# Minibinder replacements against AGAP002905-PA

The target was AGAP002905-PA from Anopheles.

Target sequence: MKLSSAVLYFALLATAMVCRVQAGSAEELEQAKEMLRGLAAECKTKEGATDEDVEGFVNDKMPESRTQKCLAGCMQEQFGVSNGKAFQEDGFIEIAKMLMKGDETKIELAKEIAADCKAVANDDRCELAVDIMNCLKESAEKHGIELKH

Starting binder: DDGIIGFLQLKVVKKFIKNGKADELIEELKKELEEDPDDEVFRELIEQLEFAKENGSPKEARKEFRKFFEKDISDNEEAIKKLVRVLLKFVKR

Backbone model:
């Protein structure tokens, strides 16, 4: 049983999966991926990532190498989901409010998911990125949301 | 409905303001406006970017642009589509 794609945005907001779930057409998906590549350019340089690492991020691959994890962490910081040491509830909720404007039920669900991940912290900012992604995925699944992967 | 495209557009524009590249964006938006000179929303977008460029720190400028974007752009499908065309020129470079 699959749920609305709108809720998937909260669980994977810092990854390219948001682009795939949200986009209503192949053209919109490609436009979103191009914007995400543009946003990733600063993080690519900062973290010493390759074009292949960026493509993996844009195409919703779970980071495996340390450089890929650091790229994801940099992007989470750029989006306000992470401060480099801990998950940022308020940053996640602000993104959810913008994406789900006018849908109080989905915004309340996002607040519940954020609360589930409130304690996620790691002094290693790159491992933190994976910890955040895993917690958001687990919390979304707990609320009956089926995710890719 | 502003969706993921609207969210990503806001992030791209804020990054241009942060990095001091608002002039390049404004020039492309003005070219787009020439093809539809009566687009009041798009004209206001350019005015807000010029105001943001001229008024203090990049951080304060980004805050003011976010407020304008959330109020007037994010729910306007025509403005979103026009802005996508402009921004794709920059992110593909």
């Amino acid at each position: 049983m699959k749920l609305s794609s709108a809720v998937l945005y909260f669980a994977l907001l810092a990854t390219a999966m948001v682009c795939r779930v949200q986009a209503g057409s192949a053209e919109e998906l490609e436009q979103a991926k191009e914007m995400l590549r543009g946003l990733a350019a600063e993080c690519k340089t900062k973290e010493g990532a390759t074009d292949e690492d960026v493509e993996g991020f844009v195409n919703d691959k779970m980071p495996e190498s340390r450089t890929q994890k650091c790229l994801a962490g940099c992007m989470q910081e750029q989006f306000g989901v992470s401060n480099g040491k801990a998950f940022q509830e308020d940053g996640f909720i602000e993104i959810a409010k913008m994406l789900m404007k006018g849908d109080e039920t989905k915004i309340e669900l996002a607040k519940e998911i954020a609360a589930d991940c409130k304690a996620v912290a790691n002094d290693d900012r790159c491992e933190l990125a994976v910890d955040i992604m895993n917690c958001l995925k687990e919390s979304a699944e707990k609320h009956g949301i089926e995710l890719k992967h | 409905d502003d969706g993921i495209i609207g969210f990503l557009q806001l992030k791209v524009v804020k990054k241009f303001i942060k990095n001091g590249k608002a002039d390049e964006l404004i020039e492309e938006l003005k070219k787009e406006l020439e093809e539809d000179p009566d687009d009041e929303v798009f004209r206001e977008l350019i005015e807000q970017l010029e105001f943001a460029k001229e008024n203090g720190s990049p951080k304060e400028a980004r805050k003011e642009f976010r407020k304008f974007f959330e109020k007037d752009i994010s729910d306007n499908e025509e403005a979103i589509k026009k802005l996508v065309r402009v921004l794709l020129k920059f992110v593909k470079r």

Every structure and outcome here was computed rather than measured, so changes in binding are a model's predictions about each interface.

## I4Q + N19G

In the binder's first helix, Ile4 rested on target Val18, Cys19 and Gln22, while Asn19 grazed target Glu42. Swapped into the starting design, I4Q + N19G was predicted to impair binding, and the pair was dropped. No reliable pose emerged. Lost hydrophobic contact or a helix loosened by glycine could have been responsible.

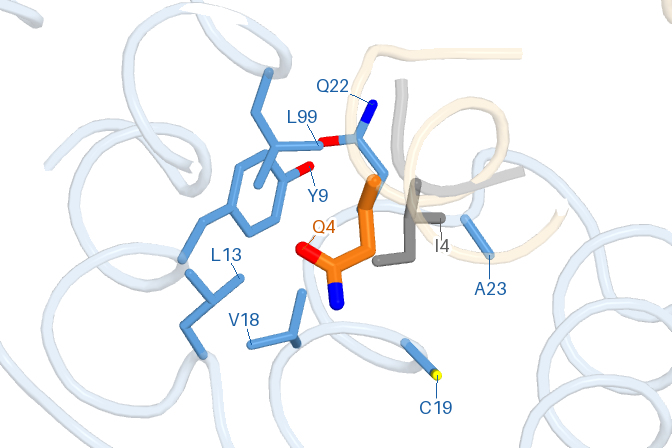
I4Q laid onto the parent's pose near target Val18, Cys19 and Gln22, with the old side chain gray, the new one orange and target residues blue. In every panel, a dashed line is a polar contact in that particular model; the text follows the consensus of the predictions, so the two can differ.

## D2S + V84M

Binder Asp2, in helix 1, had no lasting partner; Val84, in helix 5, lay against target Gln31 and Met35. The prediction for D2S + V84M came out better, making this the parent. Ser2 stayed free, Met84 kept valine's partners, and binder Leu87 joined in against target Met35, although binder Ile4 and Gln9 lost some packing. Methionine may have fitted more snugly, but its effect was not isolated.

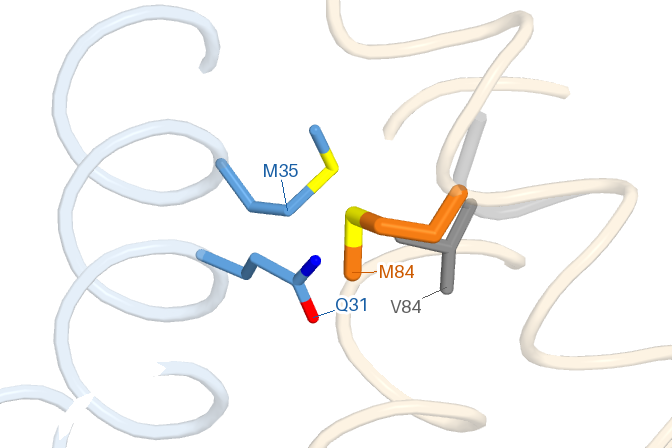
V84M beside target Gln31 and Met35.

## D1V + V91I

The binder's terminal Asp1 brushed target Gln22, and Val91 in helix 5 covered target Met35 and Gly38. The computed effect of D1V + V91I was neutral, so the parent stayed. Val1 found no stable partner, and Ile91 added target Glu34, apparently to little benefit.

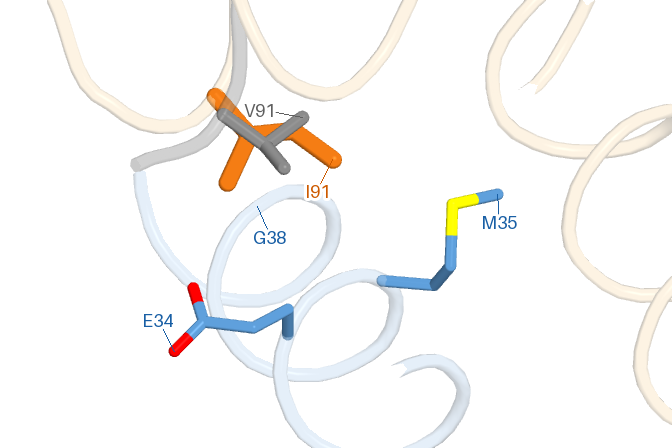
V91I with target Glu34, Met35 and Gly38.

## I5Y

Binder Ile5, in helix 1, sat against target Ala32. Placed in the parent, I5Y weakened predicted binding and was set aside. Tyrosine kept that contact, packed against target Glu28 and hydrogen-bonded to its backbone. These gains did not explain the decline, though the ring may have been too bulky here.

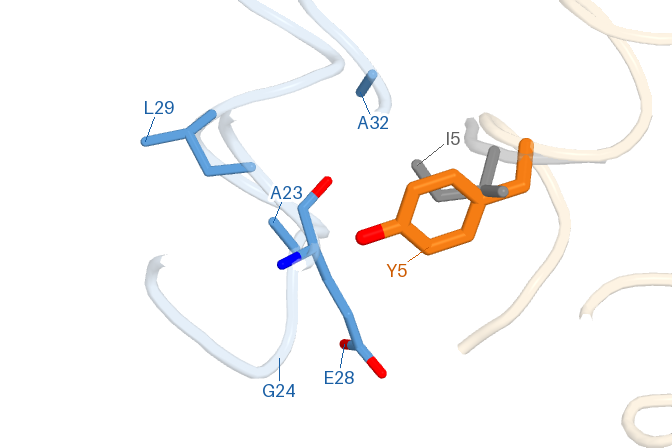
I5Y near target Glu28 and Ala32.

## L8F + E70G + M84I + V91L

Binder Leu8 in helix 1, Met84 and Val91 all touched target Met35, while Glu70 in helix 4 met target Met98 and hydrogen-bonded through its backbone to target Lys101. Together, the four replacements were predicted to be far worse and were discarded. The model found no dependable pose. Reshaping three side chains around one methionine may have spoiled the fit, and glycine could have weakened helix 4.

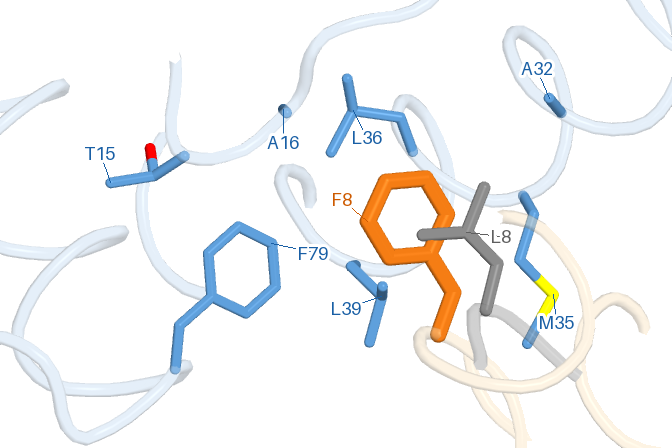
L8F among target Ala32, Met35, Leu36 and Leu39.

## K15Q + E70L

Binder Lys15, in helix 1, hydrogen-bonded to the backbone of target Leu39; Glu70 still met target Met98 and Lys101. The modelled effect of K15Q + E70L was favorable, and both were carried forward. Gln15 kept the backbone bond and added one to target Glu42, which also formed a salt bridge with binder Lys18. Leu70 retained only target Met98, plausibly a better partner for leucine than for glutamate. Either replacement could have supplied the gain.

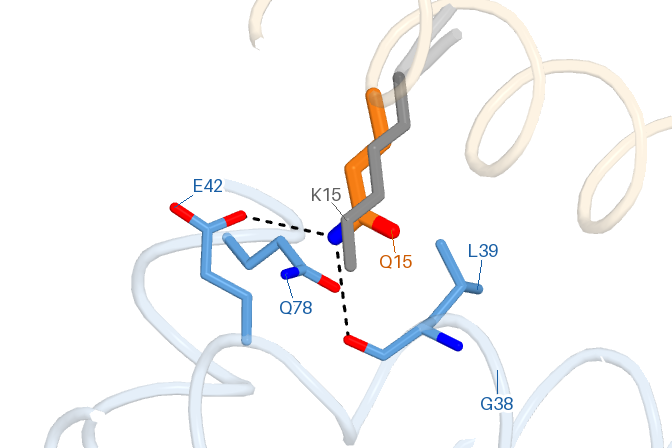
K15Q beside target Leu39 and Glu42.

## G3D + F7Y + L10V + K11P

Along binder helix 1, Phe7 nestled among target Phe79, Ile95, Met98 and Leu99, and Lys11 lay across target Leu39 and Phe79. Gly3 and Leu10 skimmed target Leu99 and Met98, respectively. Introduced together, these replacements severely impaired predicted binding and were not kept. No pose was trustworthy. A mid-helix proline was the obvious suspect, though new polar groups beside a hydrophobic patch could also have hurt.

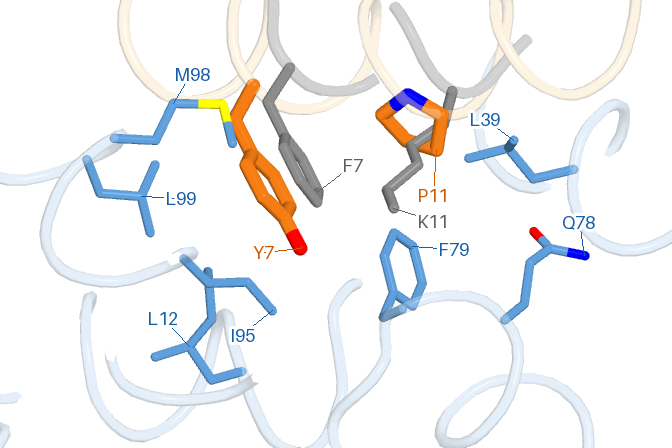
F7Y and K11P with target Leu39, Phe79, Ile95, Met98 and Leu99.

## F7W + L70R

Binder Phe7 occupied that same patch, and Leu70 shared target Met98 with it. For F7W + L70R the computed verdict was worse, leaving the parent in place. Trp7 kept all of phenylalanine's partners, whereas Arg70 only grazed target Glu94, Met98 and Lys101. Lost leucine packing was a plausible cause, but so was tryptophan's bulk.

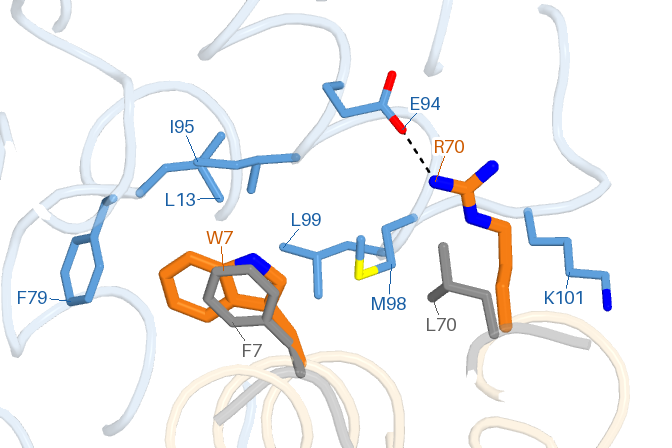
F7W and L70R near target Phe79, Glu94, Ile95, Met98, Leu99 and Lys101.

## F7H

This round changed only binder Phe7, the partner of target Phe79, Ile95, Met98 and Leu99. The predicted effect of F7H was strongly unfavorable, and it was rejected. Histidine held target Met98 and Leu99 but lost the other two, while binder Leu8 picked up target Phe79. A polar ring probably suited these greasy surroundings poorly.

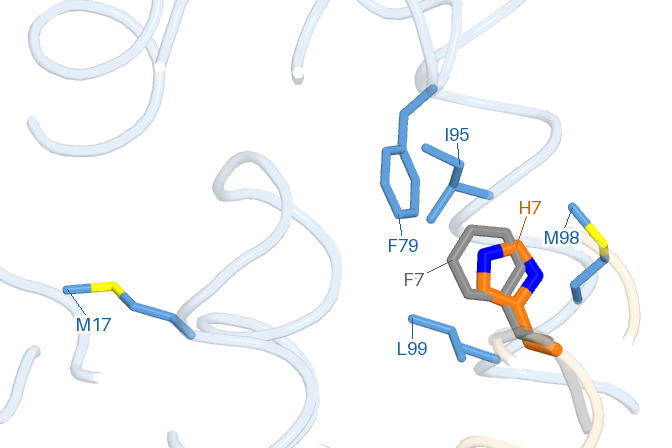
F7H facing target Phe79, Ile95, Met98 and Leu99.

## F7L

Binder Phe7 was again replaced within its hydrophobic patch. In the parent, F7L left predicted binding about the same, so phenylalanine stayed. Leucine held just target Met98 and Leu99, and binder Leu8 again reached target Phe79. The contacts matched histidine's while the outcome did not, suggesting that hydrophobicity mattered more than a ring.

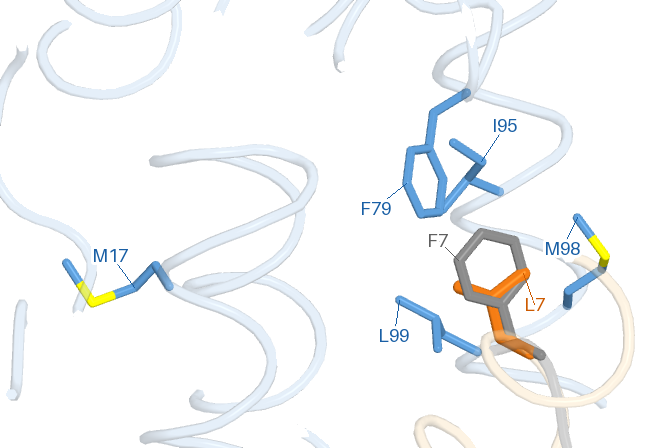
F7L facing target Phe79, Ile95, Met98 and Leu99.

## I4F + F7R

Binder Ile4 now leaned on target Leu99, beside Phe7 in its patch. The prediction for I4F + F7R was worse, and neither was retained. Phe4 spread across target Cys19, Gln22, Ala23, Glu28 and Ala32. Arg7 left target Phe79 and Ile95, reaching Lys101 and hydrogen-bonding to the backbone of target Met98 and Leu99. The binder's polar links to target Glu42 and Glu94 also vanished. The new contacts apparently could not repay those losses.

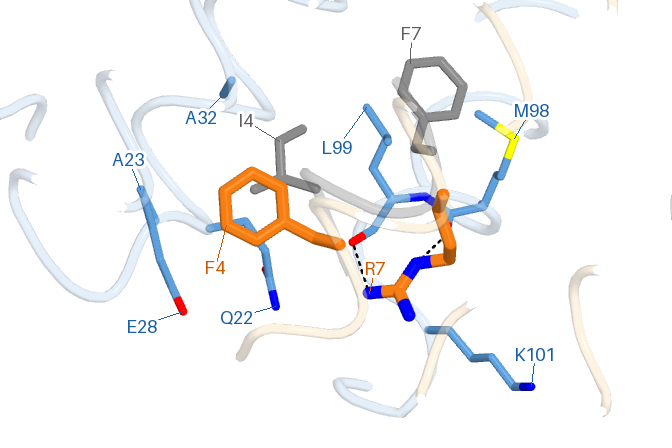
I4F and F7R with target Gln22, Ala23, Glu28, Ala32, Met98, Leu99 and Lys101.

## I5N + E77D + L88R + F90L

Binder Ile5 touched target Glu28, Gln31 and Ala32. In helix 5, Leu88 touched target Glu34 and Met35, while Glu77 and Phe90 had no regular partners. The combined effect was computed to be favorable, giving a new parent. Asn5 hydrogen-bonded to the backbone of target Glu28 and Ala32; Arg88 lay along target Gln31 and formed a salt bridge with target Glu34. Asp77 and Leu90 stayed free, and binder Lys18 lost its bridge. The new polar pairings may have helped, though none was tested alone.

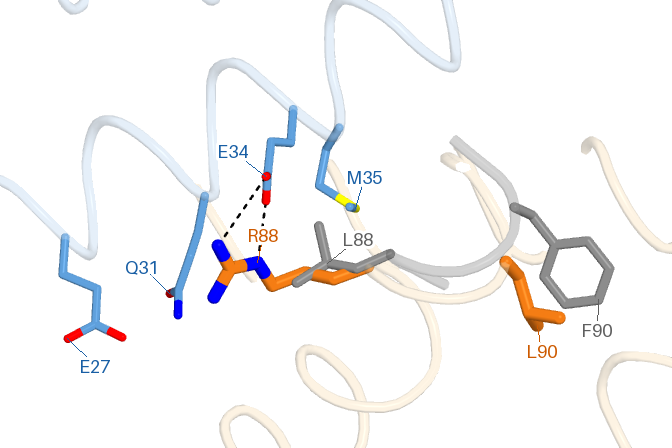
L88R and F90L with target Gln31, Glu34 and Met35.

## N5K + L10N + V12A + L87Y

Binder Asn5 held those backbone bonds, and Leu10 skimmed target Met98. Val12 in helix 1 covered target Met35 and Leu39, and Leu87 in helix 5 also met target Met35. Swapped into the parent, the set sharply reduced predicted binding and was abandoned. With no credible pose, I could only suspect disrupted packing around target Met35 or the loss of asparagine's bonds.

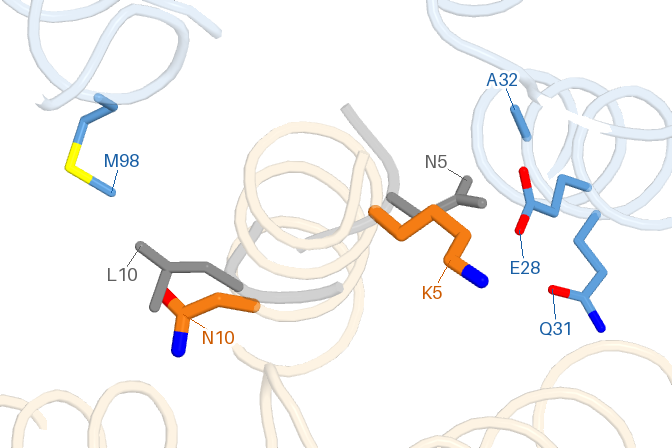
N5K and L10N near target Glu28, Gln31, Ala32 and Met98.

## F7A + L8R

Binder Phe7 filled its usual patch, and neighboring Leu8 rested on target Ala32 and Met35. F7A + L8R was predicted to be much worse, so the parent stood. No convincing pose formed. Shrinking one hydrophobic side chain and charging the next probably undermined the center of the interface.

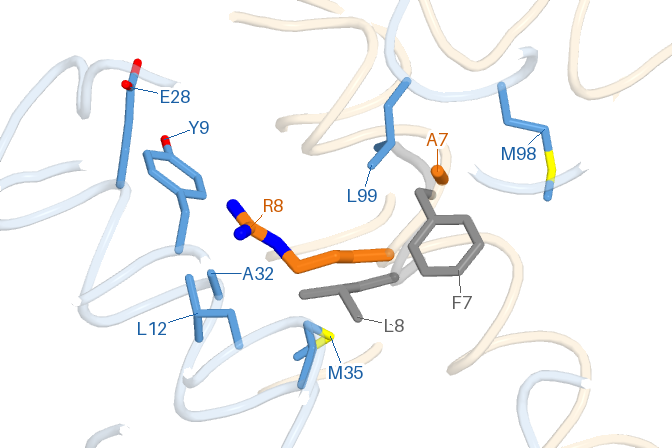
L8R and F7A laid onto the parent's pose near target Ala32, Met35, Met98 and Leu99.

## S74M

Binder Ser74, in helix 4, made only glancing contact with target Lys101. The modelled effect of S74M was favorable, and it entered the parent. Met74 had no persistent target contact, though binder Lys18 regained its bridge to target Glu42. Local contacts did not explain the gain; methionine may have steadied the binder's helix.

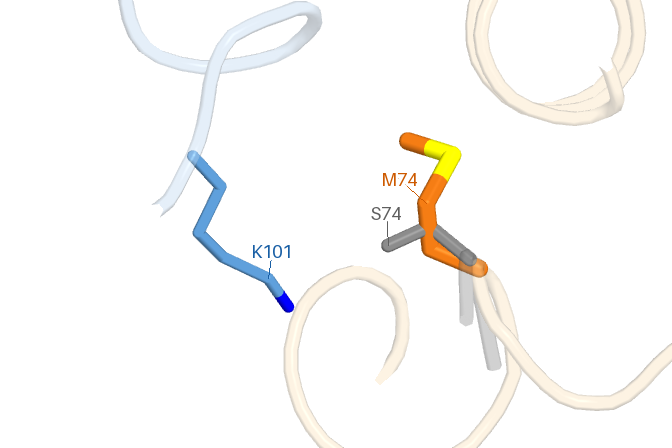
S74M near target Lys101.

## D1M + I4L

Binder Asp1 sat near the like-charged target Glu28, and Ile4 brushed target Tyr9 and Leu99. Added to the parent, D1M + I4L scarcely altered predicted binding and was not adopted. Met1 reached target Ala23, Gly24 and Glu28; Leu4 reached target Val18, Cys19 and Gln22. Extra packing at this end seemed to count for little.

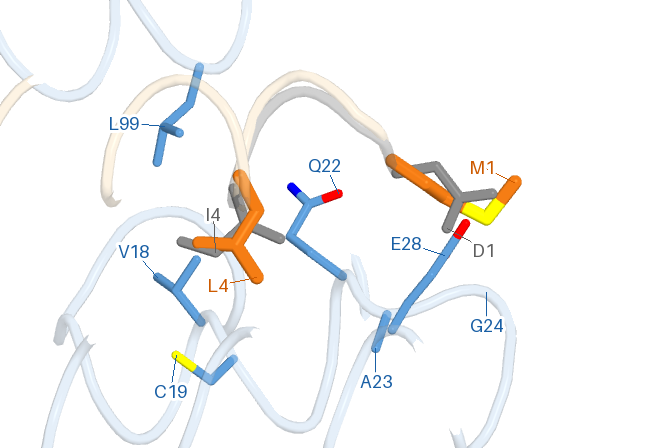
I4L and D1M with target Val18, Cys19, Gln22, Ala23, Gly24 and Glu28.

## Q9A + V12M

In binder helix 1, Gln9 had no consistent partner, while Val12 sat on target Met35 and Leu39. The computed verdict on Q9A + V12M was far worse, and both were dropped. Ala9 remained free and Met12 added target Gly38, but binder Phe7, Gln15 and Met84 all lost packing. The longer methionine may have wedged the surfaces apart, although it was not tested alone.

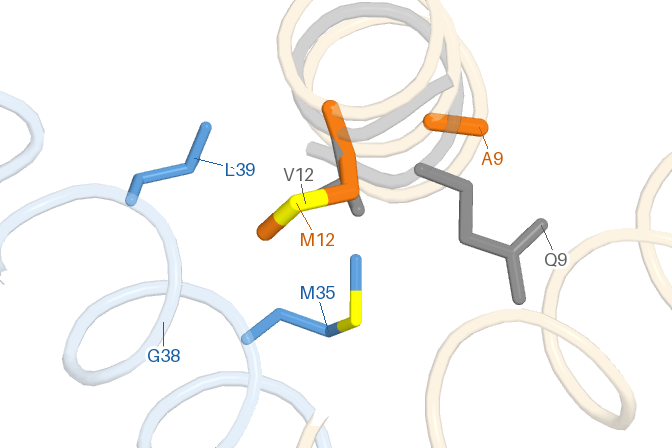
V12M against target Met35, Gly38 and Leu39.

## K18R + K81Q

Binder Lys18, in helix 1, paired with target Glu42; Lys81 in helix 5 had no settled partner. The predicted effect of K18R + K81Q was neutral, and the parent was retained. Arg18 preserved the salt bridge and Gln81 stayed free, suggesting that either positive side chain served at position 18.

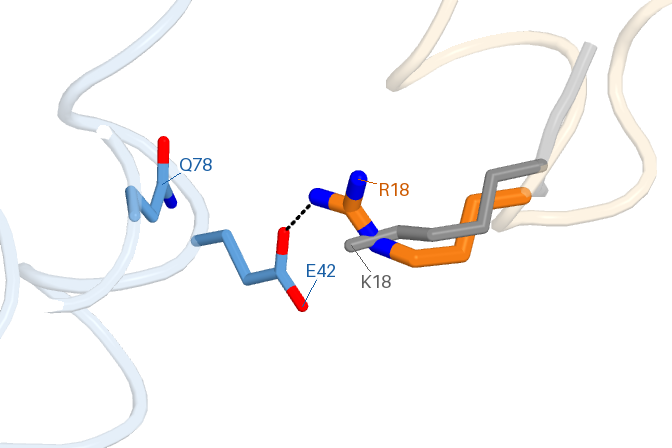
K18R beside target Glu42 and Gln78.

## What the predictions favored

The best design carried D2S + I5N + K15Q + E70L + S74M + E77D + V84M + L88R + F90L. Its modelled interface was confident, and its predicted binding was far better than the starting design's.

Final binder: DSGINGFLQLKVVKQFIKNGKADELIEELKKELEEDPDDEVFRELIEQLEFAKENGSPKEARKEFRKFFLKDIMDNDEAIKKLMRVLRKLVKR

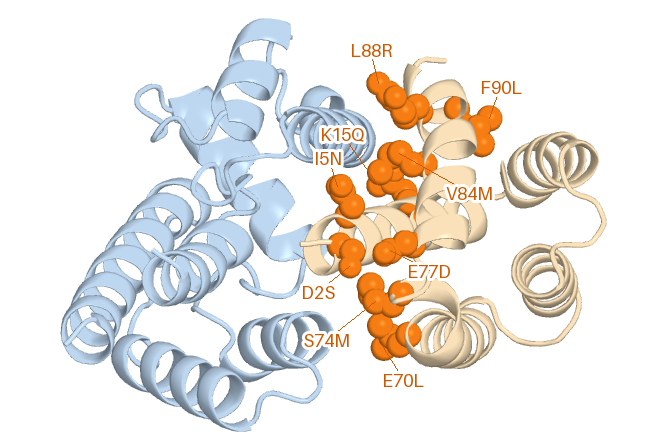
The final complex, with the target pale blue, the binder pale orange and side chains changed from the start as orange spheres.

The predictions favored a hydrophobic center. Binder position 7 took phenylalanine or leucine against the patch around target Met98 and Leu99, with Leu70 alongside. Binder Leu8, Val12, Met84, Leu87 and Val91 surrounded target Met35, while Lys11 lay across target Leu39 and Phe79.

At the edges, the favored design used binder Asn5 against the backbone of target Ala32, Gln15 against target Leu39, and complementary charges: binder Lys18, Arg66, Asp75 and Arg88 opposite target Glu42, Glu94, Lys101 and Glu34, respectively. Most of these were never tested individually.

The clearest things to avoid were histidine at binder position 7 and tyrosine at position 5. Combined replacements also argued, less directly, against charge at positions 7 and 8, resizing Val12, and placing proline or glycine within the contacting helices. More contacts alone did not ensure better predicted binding.